The surface of FliW, a flagellar assembly factor from Pyrinomonas, that concerns us here is a patch of strands and neighbouring loops, with hydrophobic side chains lying among polar and charged ones. Every structure and binding outcome below comes from a computer model, and none has been measured.

Target: MPEVKIQGASLAYEESDVINFAEGLIGLPRLRRMVLVKQTDVEPFLWLVPLDDERLAFLVVDPRALFPGYAPSFPAELRDRIGLGEDEKPLMLSIVVVGRDLRSSTVNLRAPLIISPRSMRGTQVVLTESDYRVDHPLPVALAA

Starting binder, 67 residues: MFEVYADDEDGYTLVIIIIYDENGEPVNPANLILFEDEDDDDWDDDYIEVEYNGKEKRFYRKDWIRR

Backbone model:
């Protein structure tokens, strides 16, 4: 059974758990196959672990869990890129940029990850027509 | 332009990758958290490959900017 390692723990996964980013992440085109790992000690955050290099992890969060008013508009071609069904609700994740501590950490609201749970394909989308920041501060209450 | 920085923390290495557009604005600042494992014999040959707008560069782990 294949496993991923996160913070010294090994976790089993199945091929159906793999999210495929055909073009990788922006600037990181070789990181294409990802598993999403939930650990209770980092809630509401999740680990996104590239199977291409299991020593790496991205800390991610549903941006709407932190900012309920987050409502970006997406390019029309997004559906075709990830096979998103017309009636399908996508999974949305934002990468957290960890600073020296949570008070200095930020969340990338400008370039969210959009994933089709039906197809298990994802892409990172740059919201070029928005004022969303790549470095939006985390809410203070969460950092405490 | 690409910059890759590394900050050593207790139990992991935080790697910060910054990609700048032609206006000098960051387009995808991202942190990678590397969990150090002393059993990794190929550690110094590891690299992160960054590609943006048809330009690519490898940042070997031994050459990352330490802070």
């Amino acid at each position: 059974m294949p496993e991923v390692k996160i913070q010294g723990a090994s976790l089993a996964y199945e091929e159906s758990d793999v999210i495929n980013f055909a073009e990788g992440l922006i600037g990181l085109p070789r990181l294409r196959r990802m598993v999403l790992v939930k650990q209770t000690d980092v809630e509401p955050f999740l680990w996104l672990v590239p199977l291409d290099d299991e020593r790496l992890a991205f800390l991610v969060v549903d941006p709407r869990a932190l900012f309920p008013g987050y409502a970006p508009s997406f390019p029309a071609e997004l559906r075709d890129r990830i096979g998103l069904g017309e009636d399908e609700k996508p999974l949305m994740l934002s990468i957290v940029v960890v600073g020296r501590d949570l008070r200095s950490s930020t969340v990338n609201l400008r370039a969210p990850l959009i994933i089709s749970p039906r197809s298990m394909r994802g892409t990172q989308v740059v919201l070029t027509e928005s004022d969303y920041r790549v470095d939006h501060p985390l809410p203070v209450a969460l950092a405490a | 332009m690409f910059e890759v920085y590394a900050d050593d923390e207790d139990g992991y290495t935080l790697v910060i990758i910054i990609i700048y557009d032609e206006n000098g604005e960051p387009v995808n600042p991202a942190n990678l958290i590397l969990f150090e494992d002393e059993d990794d014999d190929d550690w110094d040959d590891d690299y992160i490959e960054v590609e943006y707008n048809g330009k690519e560069k490898r940042f070997y782990r031994k050459d990352w900017i330490r802070r």

Each trial mutates the baseline, the best design so far. At the outset, the model cannot place the binder on the target with confidence.

## Trial 1: A30S

Does the A30S variant hold on to the target more tightly?

Prediction: Seemingly not; its modelled grip stays similar. Serine adds a hydroxyl to a small side chain in the binder's third strand. Placement remains uncertain, and the baseline stands.

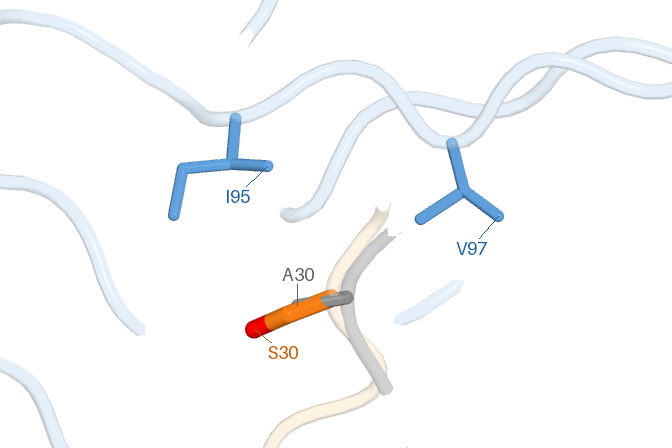
A30S beside target I95 and V97, with the old side chain gray, the new one orange and target residues blue. These views use one predicted model apiece and draw its polar contacts as dashes; the text counts only contacts that most of the models share.

## Trial 2: E49M

Is the E49M variant worth pursuing for binding?

Prediction: No, it is expected to bind worse. The binder's fourth strand trades a negative charge for a hydrophobic chain. Neither version docks reliably, so contacts cannot explain the decline. E49 stays.

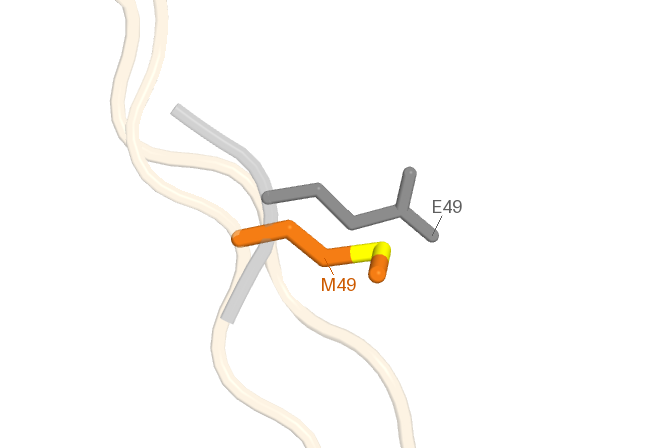
E49M, with the old binder overlaid on the new pose and no target residue near enough to draw.

## Trial 3: I19W, N31V and F35W

Do I19W, N31V and F35W together favour or disfavour binding?

Prediction: They disfavour it in the model. Bulky tryptophans enter the binder's second and third strands, and valine replaces a polar amide. With no trustworthy placement, no single mutation can be blamed. All are dropped.

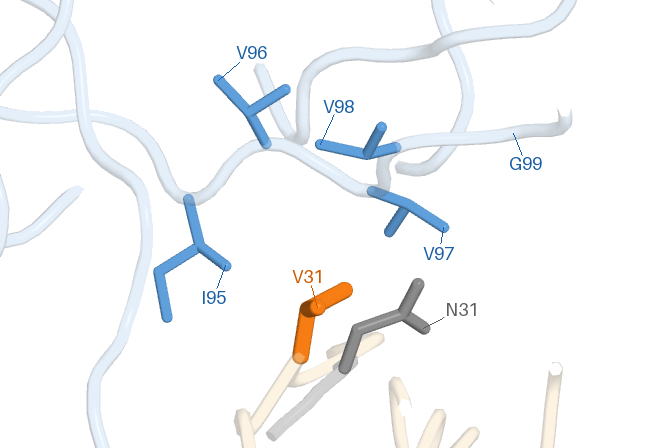
N31V beside target I95, V96, V97, V98 and G99.

## Trial 4: A30I

Does A30I tighten the binder's hold?

Prediction: Seemingly not; the computed grip is much the same. A larger hydrophobic side chain does no more than serine to settle the binder on the target. Alanine stays.

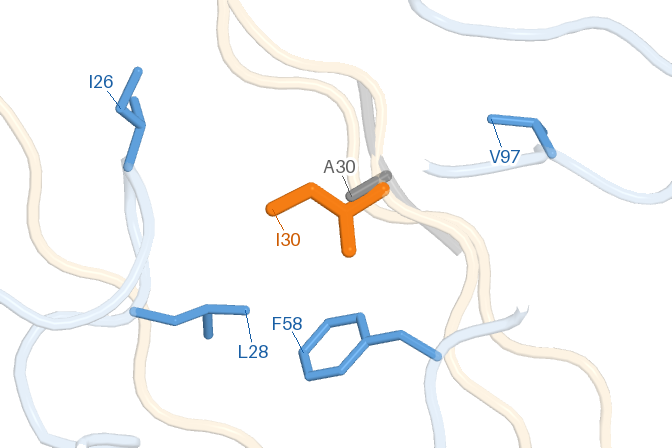
A30I beside target I26, L28, F58 and V97.

## Trial 5: N31M

Is N31M worth pursuing for binding?

Prediction: Yes, it is expected to bind better. The binder now has a well-defined position, with M31 in its third strand resting against target L59, V97 and V98. Flexible, nonpolar methionine probably suits this hydrophobic patch better than asparagine, whose amide needs hydrogen-bond partners. N31M joins the baseline.

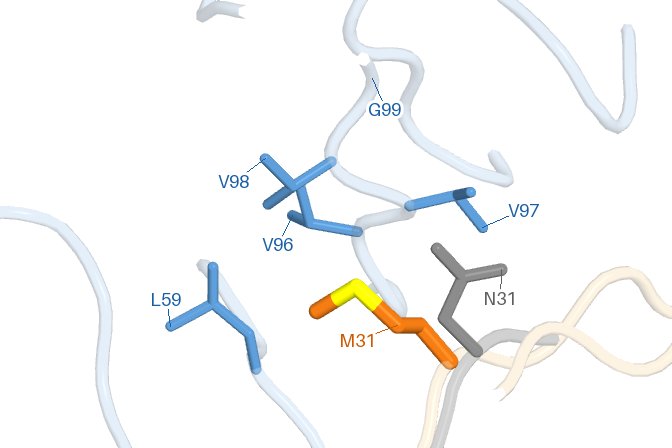
N31M beside target L59, V96, V97, V98 and G99.

## Trial 6: Y52L

What does Y52L do for binding?

Prediction: It strongly disfavours binding in the model. Y52, in the binder's fourth strand, lies against target I26; with leucine there, the whole placement becomes uncertain again. The broad aromatic ring may cover I26, or support the binder's fold, in a way leucine cannot. Y52 stays.

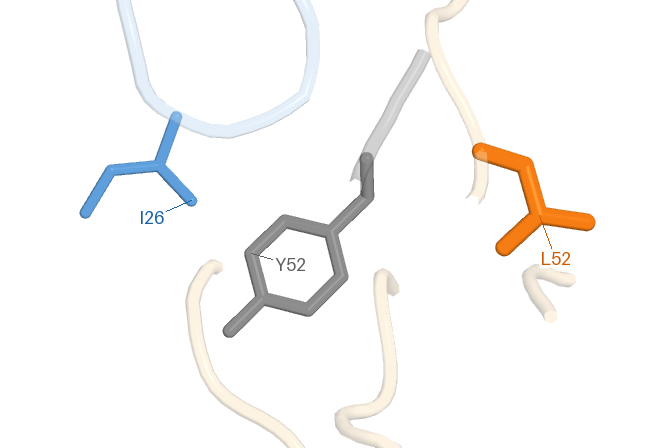
Y52L beside target I26.

## Trial 7: P26E, V27Y and F35P

Does the variant with P26E, V27Y and F35P hold on more tightly?

Prediction: Seemingly not; its modelled grip stays similar. Binder loop residue P26 sits against target V134, which glutamate only grazes. Binder V27 brushes target I26, N108, A111 and V134, while tyrosine brushes V134 alone.

Binder F35 contacts target I6 and Q7 and forms a backbone hydrogen bond with R55. Proline, which has no backbone NH, loses these and simply leans on R55. A new hydrogen bond from binder Y47's backbone to target R55 may compensate. The baseline stands.

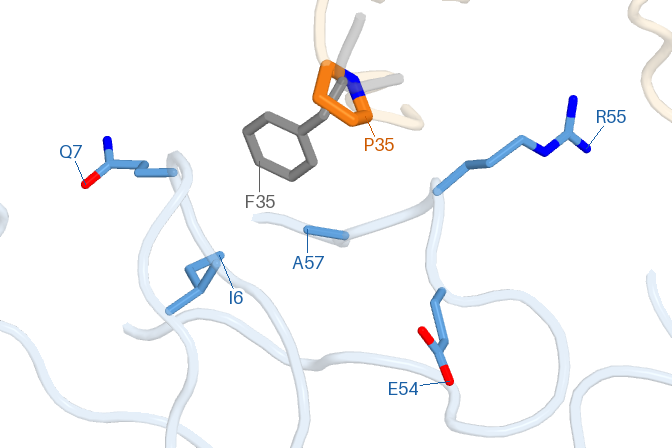
F35P beside target I6, Q7, E54, R55 and A57.

## Trial 8: I33V

Is the I33V variant worth pursuing?

Prediction: Yes, its computed binding improves. Both residues, in the binder's third strand, touch target W47 and pair with the backbone of A57. The changes lie elsewhere: binder I48 meets target L56 and binder E49 meets target R30, while binder I19 leaves target I26. The smaller valine may let the binder settle differently. I33V is carried forward.

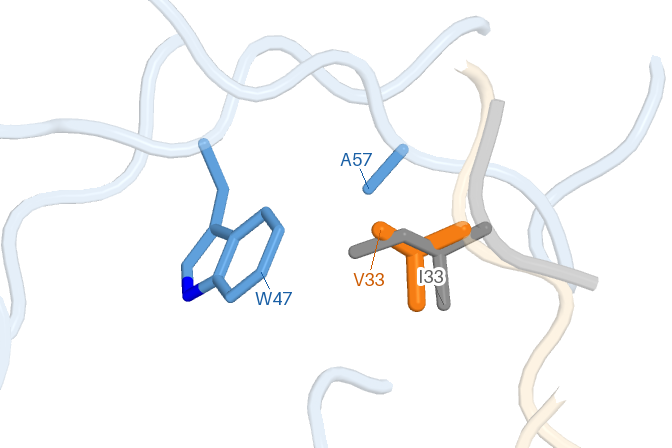
I33V beside target W47 and A57.

## Trial 9: A30V

Does A30V favour or disfavour binding?

Prediction: It does neither in the model. Binder A30 lightly touches target F58, I95 and V97, whereas valine sits firmly against I95. Binder R67 loses its backbone hydrogen bond to target R100. With serine and isoleucine also neutral earlier, position 30 appears tolerant. Alanine stays.

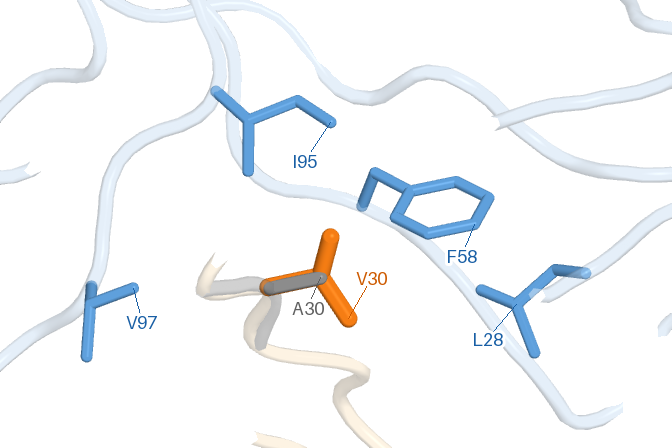
A30V beside target L28, F58, I95 and V97.

## Trial 10: L34E

Does the L34E variant grip the target more tightly?

Prediction: Seemingly not; its modelled grip loosens. L34, in the binder's third strand, lies against target R55 and L56. Glutamate keeps the L56 contact and forms a salt bridge with R55. However, binder I48 leaves target L56, binder R67 loses its hydrogen bonds to target V98 and R100, and binder R58 approaches the like-charged target R30. The salt bridge apparently cannot repay these costs. L34 stays.

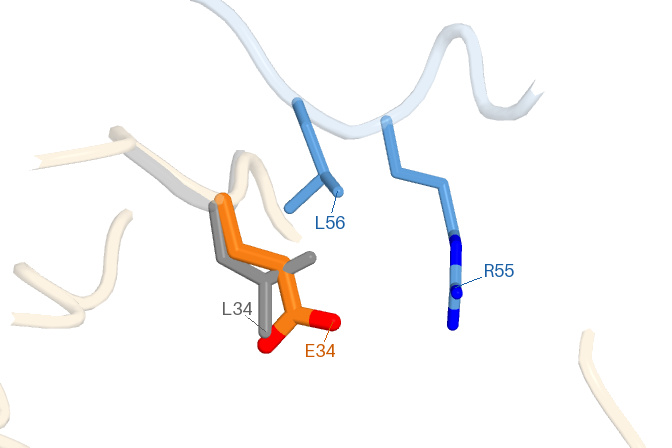
L34E beside target R55 and L56.

## Trial 11: D45S

Is D45S worth pursuing for binding?

Prediction: Yes, it is expected to bind better. Neither residue at this binder loop position touches the target consistently, and binder R67 loses its backbone hydrogen bond to target R100, so contacts do not explain the gain. Removing a charge may ease repulsion within this very acidic loop. D45S enters the baseline.

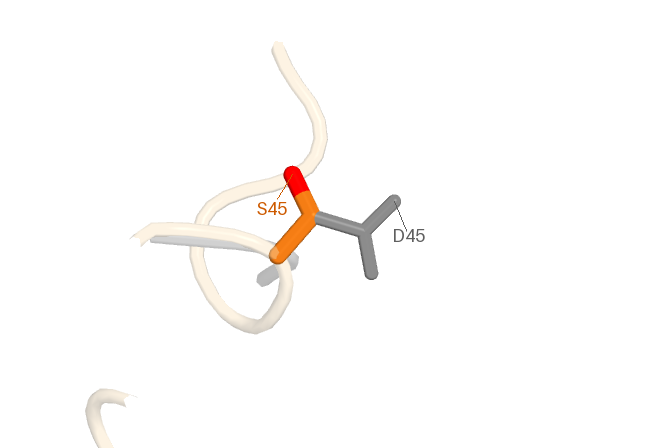
D45S, with no target residue near enough to draw.

## Trial 12: F35Y

Does F35Y help or hinder binding?

Prediction: It does neither in the model. At the end of the run of binder residues facing the target, tyrosine reproduces phenylalanine's contacts with target I6 and Q7 and its backbone bond to R55. The extra hydroxyl seems to add little. The baseline keeps F35.

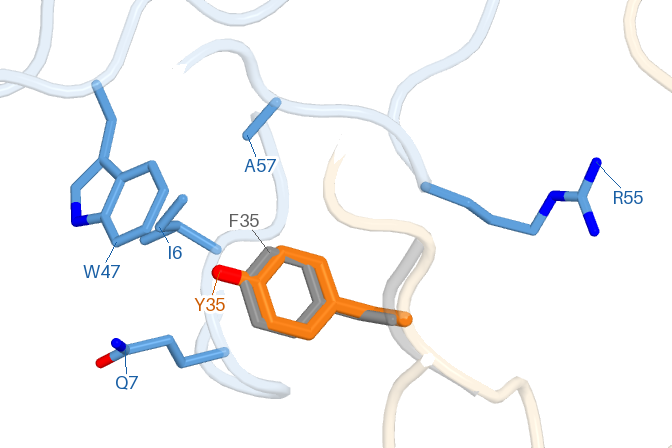
F35Y beside target I6, Q7, W47, R55 and A57.

## Trial 13: N53D

Does the N53D variant hold on more tightly?

Prediction: Seemingly not; its computed grip is about the same. This binder loop position makes no lasting target contact as either amide or acid. Binder E51 gains a salt bridge with target R30, without evident benefit. N53 stays.

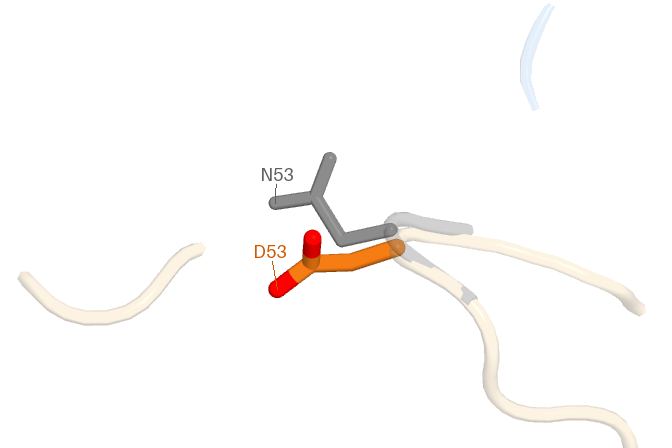
N53D, with no target residue near enough to draw.

## Trial 14: P29R, F35Y and E49D

Is the combination of P29R, F35Y and E49D worth pursuing?

Prediction: Yes, it is expected to bind far better. P29, in the binder's third strand, contacts target V134. Arginine extends along V97, V134 and D135 and hydrogen-bonds to T106, while its backbone bonds to N108. Binder Y35 keeps target Q7 and the R55 backbone bond but leaves I6. Binder D49 preserves the salt bridge with target R30.

Elsewhere, binder P26's backbone bonds to target R110, and binder V27 and L32 meet target V126 and L28, respectively. Binder M31 leaves target L59, binder I48 leaves target L56, and binder E56 loses its salt bridge with target R30.

Arginine's reach, and a backbone NH that proline lacks, make P29R a plausible contributor, but it is not tested alone. All three mutations are carried forward.

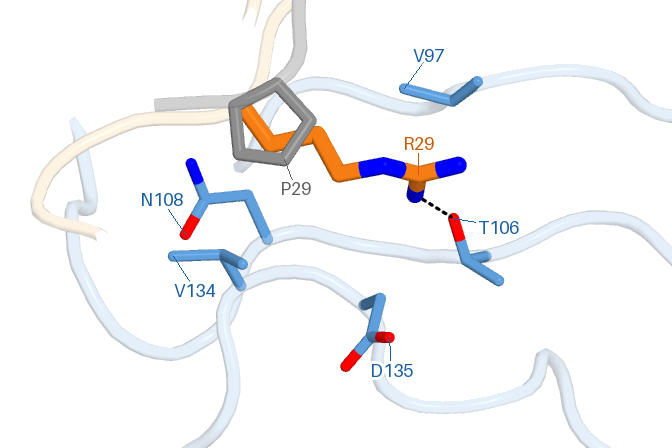
P29R beside target V97, T106, N108, V134 and D135.

## Trial 15: N28A

Does N28A favour or disfavour binding?

Prediction: It strongly disfavours binding in the model. N28, in the binder's third strand, hydrogen-bonds to target N108, Q124 and the backbone of I26. Alanine still touches I26 but loses these bonds. Binder I19, P26 and V27 also let go of target G27, R110 and V126, respectively, although the salt bridge from binder E56 to target R30 returns. The amide, both donor and acceptor, probably anchors this region. N28 stays.

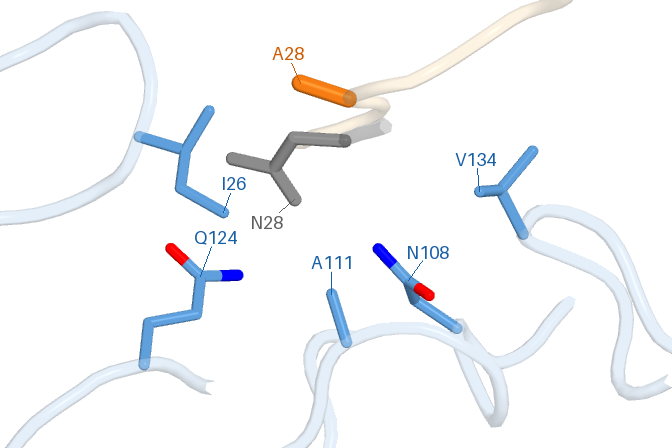
N28A beside target I26, N108, A111, Q124 and V134.

## Trial 16: D7E, R29G and Y35F

Does the variant with D7E, R29G and Y35F hold on more tightly?

Prediction: Seemingly not; its modelled grip loosens. Position 7, in the binder's first strand, has no persistent target contact either way, and binder F35 regains target I6. Binder G29 keeps the backbone bond to target N108 but loses arginine's other contacts. Binder L32 also leaves target L28, and binder R58 nears the positive target R30. Losing the arginine is a likely cause, though these mutations are not separated. The baseline stands.

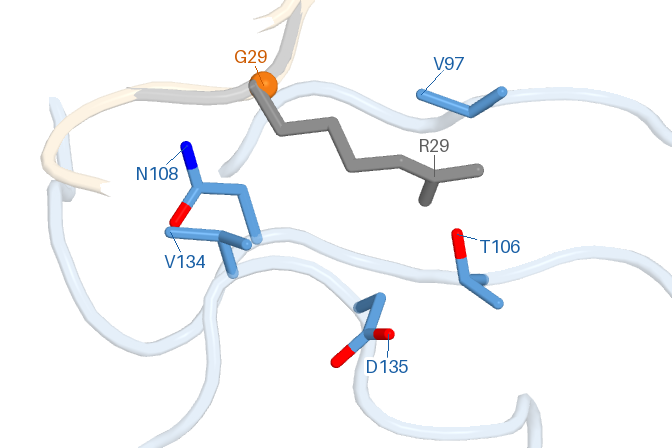
R29G beside target V97, T106, N108, V134 and D135.

## What FliW wants from a binder

The best design comes from trial 14 and carries P29R, N31M, I33V, F35Y, D45S and E49D. It has a confidently modelled interface and is predicted to bind far better than the start.

Final binder: MFEVYADDEDGYTLVIIIIYDENGEPVNRAMLVLYEDEDDDDWDSDYIDVEYNGKEKRFYRKDWIRR

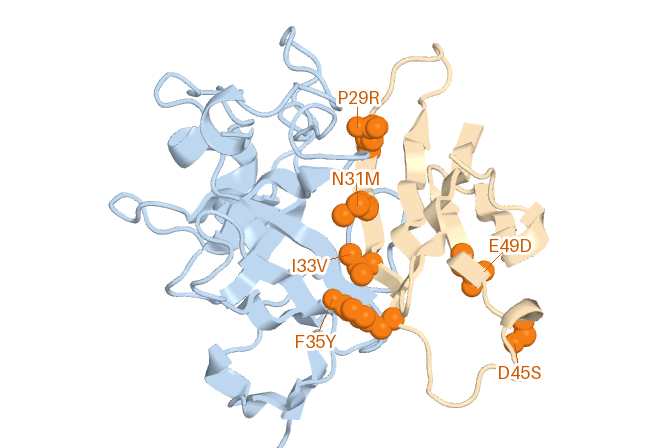
The final complex, with the target pale blue, the binder pale orange and side chains that differ from the start as orange spheres.

The predictions favour a binder whose third strand pairs with the target backbone at R55 and A57. Along that strand, they favour asparagine at 28 for hydrogen bonds to target I26, N108 and Q124, methionine at 31 against target V97 and V98, valine at 33 against target W47, and leucine at 34 against target R55 and L56. Arginine at 29, reaching target T106 and D135, looks useful, though the evidence comes from combined mutations.

In the binder's fourth strand, they favour tyrosine at 52 against target I26 and an acid at 49 facing target R30. Serine is preferred to aspartate at binder loop position 45. Binder position 30 tolerates several side chains, and 35 accepts phenylalanine or tyrosine.

The predictions argue against removing the binder's N28 amide, exchanging its Y52 ring for leucine, putting methionine at 49, or giving up L34 for the sake of a salt bridge.